Designing a minibinder against PAI 1

The target is protease synthase and sporulation negative regulatory protein PAI 1 from Bacteroidota, or possibly one domain of it.

Target sequence: MTNFQIKRVTPNNLDELQTISRITFHETFAGDNSPEDMNKYLDEEFSAGKLNKELKDRNTQFYFATLKNKIIGYLKINFGPSQTELQNENAVEIERIYVLKAYHGKNPGQLLYQKALEIALQKKVDFIWLGVWEHNLRAIHFYKKNGFVAFDKHLFKLGDDDQTDIMMKLSLDHKTGSVNSDNSRS

The binder has 69 residues and starts as: MTLKEAAELFGASADDPIEEIEQNGNVIAYKIKFTNPDTGKEYALILVLEYDDPDDEEGTLIEWKLVKL

Modelled complex:
């Protein structure tokens, strides 16, 4: 009944990817940003040209979350030189996990995360990592519960305002394809 | 999402305004002509919004779909 599906996005899905990424970004950030800043970000980061290049990049993968063929969220993961920071060959970055607001609380985000973890384990990398806004306490709690540990901070300046992302990682045991148990606990 | 936000996000204009195409109770489907600015491909973008109150301007997007033209 509530069967979310996770499927790989291909270049044939470019227009759907552009649409869901613009919708979910707007739902998340439009209340905190001017229309001008929003439009600039959407035009630069979610242009068809940029997304098409990323879909063809061997070091970037996108996945949809769907319910009865409706696209309700997506995941972007990066490897190697396509990671936004670190660029460690032995790591995987979760750059974006977004779900339509109507489906928050129904766990498609967990399934998108589980897909990212599955890929990281298959690639036998040393860790999976992400940045999360320091005031996004729900996301921080979610990742801590899944064994992630904070390891750095990244300052992002927006005019006179400093914003901080907490960089978090989960160490993996690539010899067995399983997650290392860290001291992180709820 | 308001219709004003949808128009801004997807580029509705006087020539191609947002159309209400179906209403079932508190759920309304809208159509926007969406043209990819990079490729020129044209779609009907269907947005299905659910409203808590009939007087609300803001609805919750529960479904969307691109239909190739």

The site on the target centers on a helical stretch from Asp15 to Glu27, with the strand residues Lys70 and Ile71 and the helical residues Ala102 and Tyr103 alongside. The binder faces it with its first helix and a sheet. All structures and binding outcomes here come from computation, and none has been measured.

1. Binder Ile62, in the fourth strand, rests against target Ala102 and makes a backbone hydrogen bond to Tyr103. Is the Ile62Leu mutant likely to gain or lose affinity? Probably neither: predicted affinity holds, and Ile62 stays. Leucine gives up the Ala102 contact but keeps the hydrogen bond, which suggests that the backbone matters more here than the exact side-chain shape.

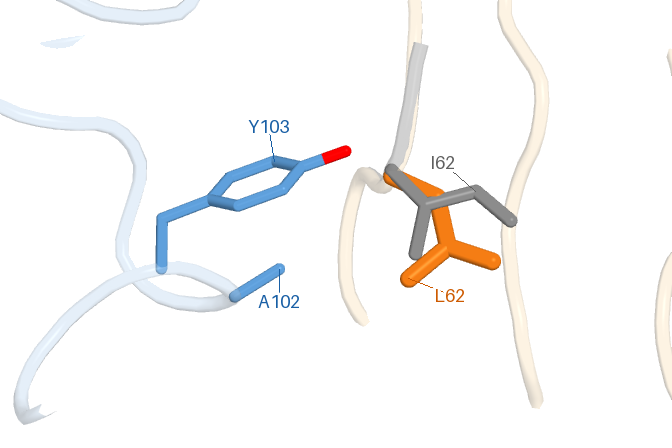
Ile62Leu near target Ala102 and Tyr103, with the old side chain gray, the new one orange and target residues blue. These views use one predicted model apiece and draw its polar contacts as dashes; the text follows the consensus of the predictions, so the two can differ.

2. Binder Leu9, in the first helix, lies against target His26 and hydrogen-bonds to Arg22 through its backbone. What does Leu9Ala do to the interaction? It loosens it greatly in the prediction, and Leu9 stays. Alanine keeps both contacts, so these alone do not explain the drop. A methyl group probably buries too little surface, and binder Asn36 also loses its hydrogen bond to target Asp15.

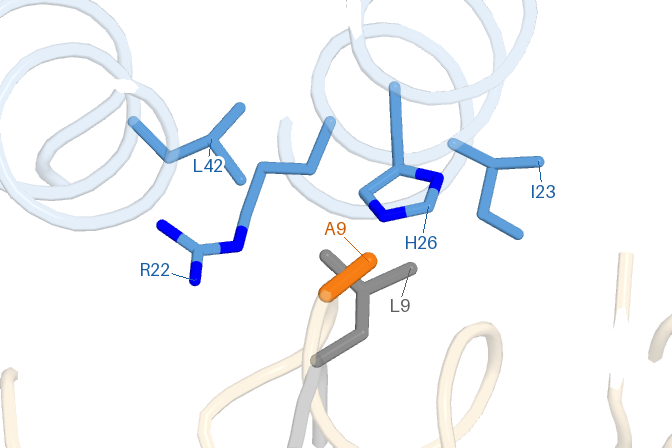
Leu9Ala with target Arg22, Ile23, His26 and Leu42.

3. Binder Phe10, also in the first helix, touches target Thr19 and Ile23. How would a mutant carrying Phe10Val compare? Its predicted affinity is higher, making it the best design so far. Valine touches only Thr19. Elsewhere, binder Met1 reaches target Glu27, and binder Asp38 and Thr39 gain hydrogen bonds to Gln18 and Asp15, although binder Glu5 leaves His26. The smaller side chain may let the binder settle more comfortably against the target helix.

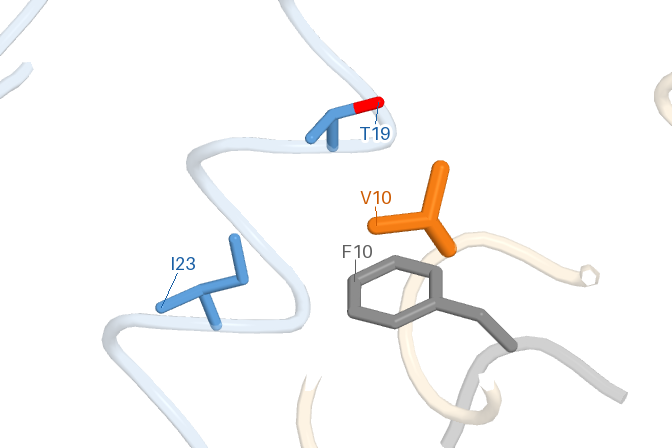
Phe10Val with target Thr19 and Ile23.

4. Met1, at the binder's amino terminus, now touches target Glu27. Is Met1Ile an upgrade? No, it is a predicted downgrade, so Met1 stays. Isoleucine meets His26 instead, while binder Thr39 and Lys41 lose their hydrogen bond and salt bridge to target Asp15. The shorter, branched side chain may shift how the binder sits, at the expense of those polar contacts.

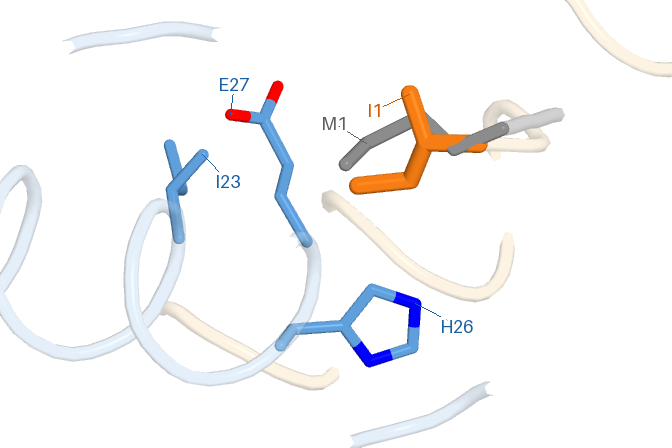
Met1Ile with target Ile23, His26 and Glu27.

5. Binder Leu9 now touches target Ile23 as well as His26, and binder Leu66, in the fourth strand, lies against Asp15 and Glu16. Should Leu9Met + Leu66Met gain or lose affinity? The prediction is a large loss, and both leucines stay. Met9 reaches further, to target Leu42, while Met66 trades Glu16 for Thr19, and binder Thr39 loses Asp15. Flexible methionines may fit less snugly than leucines, but the effects of the two changes cannot be separated.

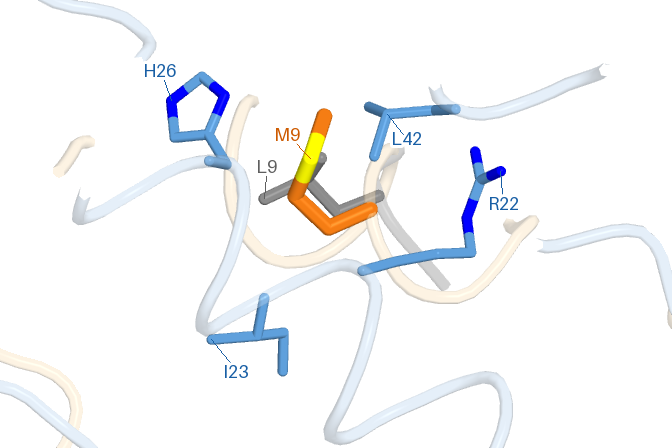
Leu9Met with target Arg22, Ile23, His26 and Leu42.

6. Binder Tyr43, in the third strand, touches and hydrogen-bonds to target Asp15, while binder Lys65, in the fourth, has no lasting contact with the target. What does Tyr43Arg + Lys65Glu do to the interaction? It is predicted to tighten it, and this mutant becomes the best design so far. Arg43 forms a salt bridge with Asp15, and Glu65 forms another with target Lys70. The first helix also adjusts: Met1 moves to target Ile23, Glu5 returns to His26, and Val10 eases away from Thr19. Pairing opposite charges is the likely benefit, though neither change can be credited alone.

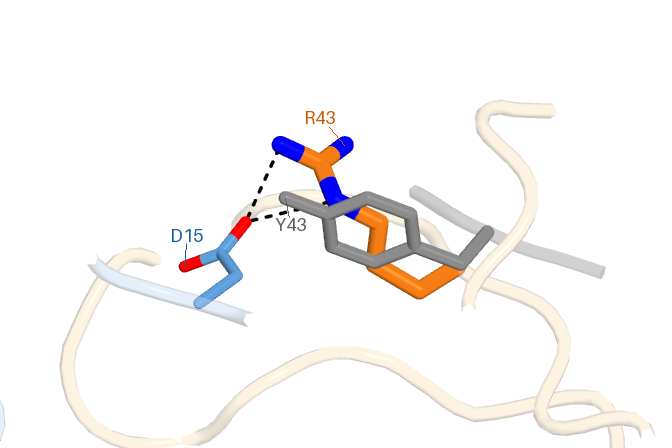
Tyr43Arg with target Asp15.

7. Binder Ile28, in the second strand, makes no regular contact with the target. How would the Ile28Ala mutant compare? Its predicted affinity is roughly unchanged, and Ile28 is kept. Alanine does not engage the target either, so the lost bulk presumably costs the interface nothing.

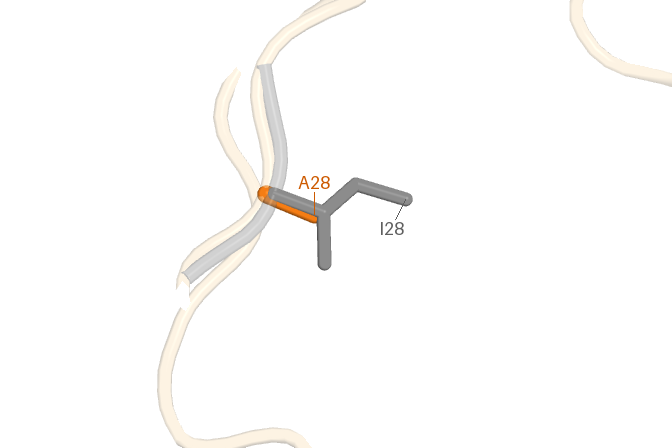
Ile28Ala, with no target residue near enough to draw.

8. Binder Leu3, in the first helix, and Ala14, in a loop, both lie clear of the target. Is Leu3Ile + Ala14Phe an upgrade? No, the prediction makes it more of a sidegrade, and neither change is kept. Both new side chains remain off the interface, so even the large aromatic ring seems to find nothing to grip.

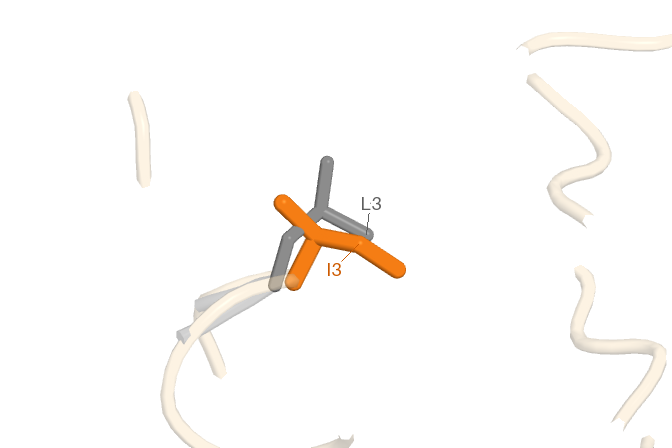
Leu3Ile, with no target residue close enough to show.

9. Binder Leu45, in the third strand, only grazes target Thr19, while binder Leu61, in the fourth, rests against Ile23. Is Leu45Met + Leu61Ile likely to gain or lose affinity? It is predicted to lose affinity, so both leucines stay. Met45 meets Thr19 more fully and Ile61 keeps Ile23. Binder Val10 and Trp64 also close in on Ile23, but Met1 leaves it, Glu5 leaves His26 and Thr60 leaves Ala102. Either change could be responsible, perhaps by repacking the center in a way that pulls the edges away.

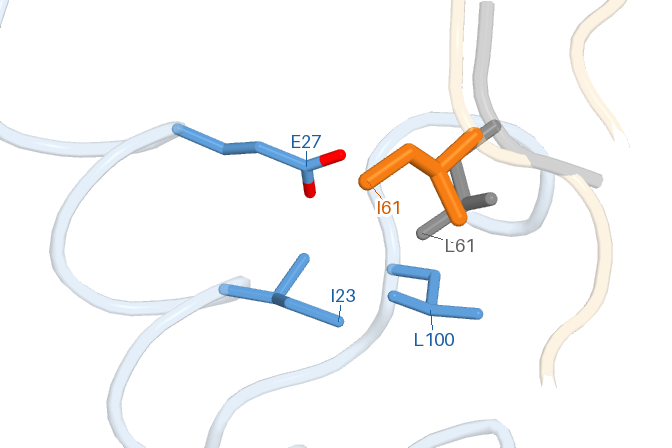
Leu61Ile with target Ile23, Glu27 and Leu100.

10. Binder Glu63, in the fourth strand, lies along target Lys70 and forms a salt bridge with it. What does Glu63Met do to the interaction? Nothing notable in the prediction, and Glu63 stays. Methionine cannot make the salt bridge but still lies against the lysine. That contact may be enough, particularly with binder Glu65 nearby to supply a negative charge.

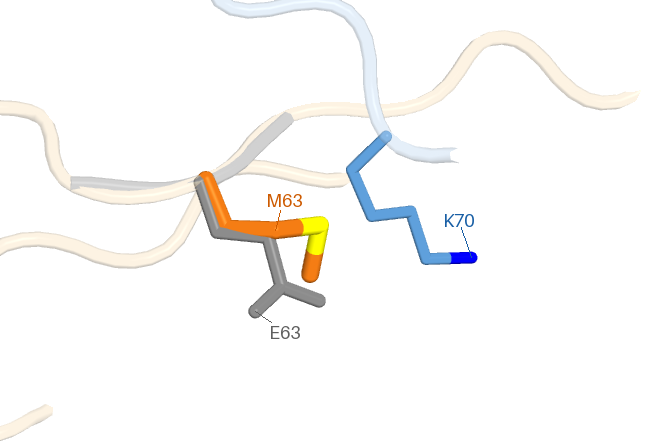
Glu63Met with target Lys70.

11. Binder Glu5, in the first helix, touches target His26. How would a mutant with Glu5Asp compare? Its predicted affinity is comparable, and Glu5 is retained. Aspartate keeps the contact and adds a hydrogen bond to His26. Such a bond may gain little if it merely replaces bonds to water.

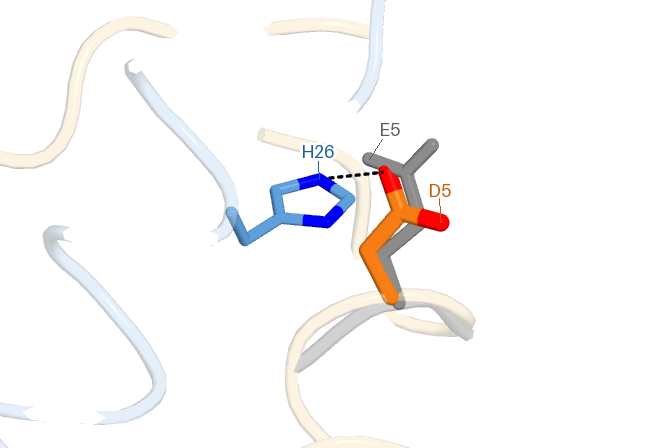
Glu5Asp with target His26.

12. Binder Leu45 sits just within reach of target Thr19, and binder Leu66 rests against Asp15 and Glu16. Is Leu45Phe + Leu66Phe an upgrade? No, it is predicted to be a severe downgrade and is dropped. Phe45 presses against Thr19, but Phe66 hardly reaches Asp15 and Glu16. Binder Met1 moves from Ile23 to Glu27, Glu5 loses His26, and Asn36 loses its hydrogen bond to Gln18. One or both rings may be too bulky to fit against the target helix.

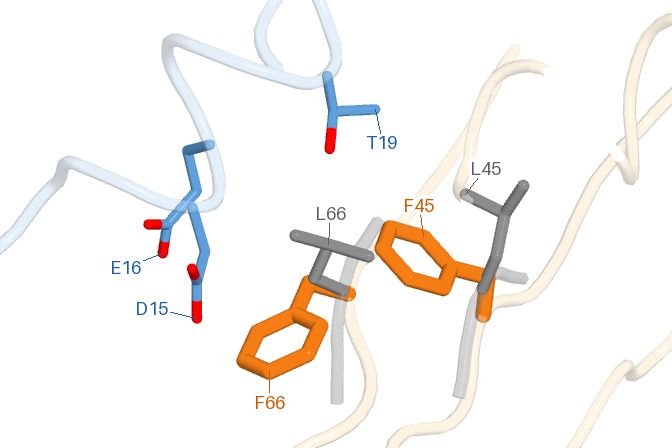
Leu45Phe + Leu66Phe with target Asp15, Glu16 and Thr19.

13. Binder Glu8, in the first helix, only brushes target Arg22. Should Glu8Gln gain or lose affinity? Neither, according to the prediction, and Glu8 stays. Glutamine brushes Arg22 just as lightly, suggesting that the glutamate's charge contributes little from this position.

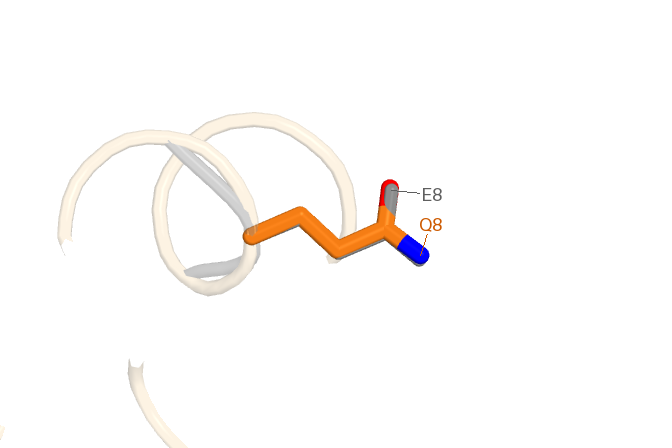
Glu8Gln, with no target residue near enough to draw.

14. Binder Leu9 now nestles against target Arg22, Ile23 and His26, and binder Glu63 pairs with Lys70. What does Leu9Asp + Glu63Gln do to the interaction? It is predicted to loosen it sharply, so neither change is kept. Asp9 retains the backbone bond to Arg22 and gains a hydrogen bond to His26, but loses the nonpolar contacts with Arg22 and Ile23. Gln63 still touches Lys70, without a salt bridge. Since Glu63Met gave up that bridge at no evident cost, the likelier cause is placing a charge in leucine's hydrophobic niche.

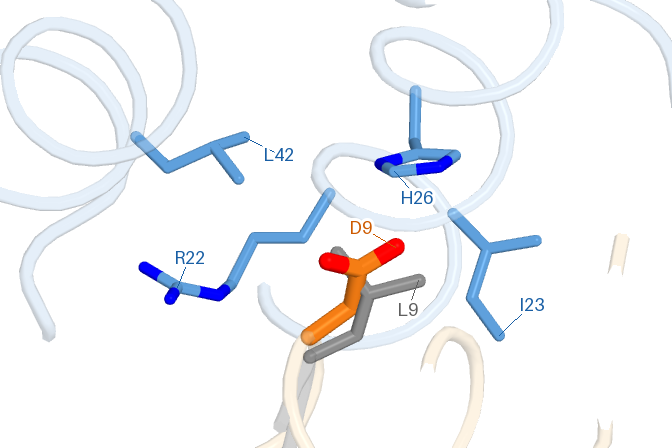
Leu9Asp with target Arg22, Ile23, His26 and Leu42.

15. Binder Val10 now makes only a glancing contact with target Thr19. How would the Val10Leu mutant compare? Its predicted affinity is far lower, and Val10 stays. Leucine reaches both Thr19 and Ile23, as phenylalanine did, and binder Trp64 also meets Ile23. However, binder Met1 loses Ile23, Glu5 loses His26 and Leu66 loses Glu16. A larger side chain here probably acts as a wedge, gaining local contact while spoiling the overall fit.

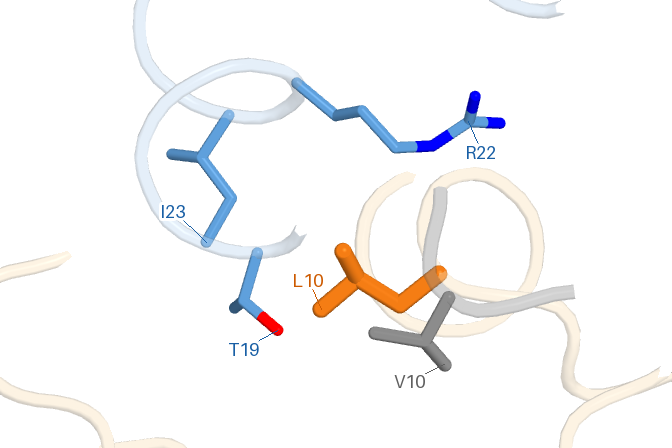
Val10Leu with target Thr19, Arg22 and Ile23.

The best design overall is mutant 6, which carries Phe10Val + Tyr43Arg + Lys65Glu. It is predicted to bind better than the starting design, and its interface is modelled with confidence.

Final sequence: MTLKEAAELVGASADDPIEEIEQNGNVIAYKIKFTNPDTGKERALILVLEYDDPDDEEGTLIEWELVKL

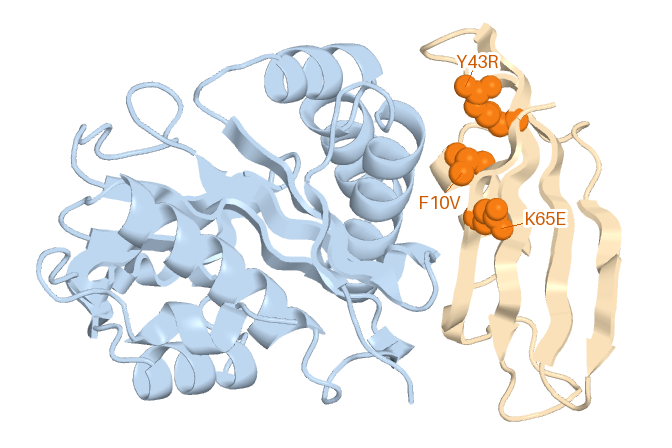
The final complex, with the target pale blue, the binder pale orange and the side chains that differ from the start as orange spheres.

Against this target, the predictions favor closely fitted hydrophobic side chains along its helix. Binder position 9 does best with leucine against Arg22, Ile23 and His26, and position 10 with the compact valine. Methionine is preferred to isoleucine at position 1. Leucine is the safest choice at 45, 61 and 66, though these were changed only in pairs. The binder's fourth strand makes backbone hydrogen bonds from position 62 to target Tyr103 and from Trp64 to target Ile71. Trp64 also touches Glu16, Thr19 and Ile20, but no substitute for it was tried.

Around this core, the predictions favor complementary charges, with binder Arg43 facing target Asp15 and binder Glu65 facing target Lys70. Positions 5, 8, 62 and 63 show some tolerance, and the changes at 3, 14 and 28, away from the interface, make little difference. The things to avoid are a tiny or charged residue at 9, extra bulk at 10, and phenylalanines at both 45 and 66.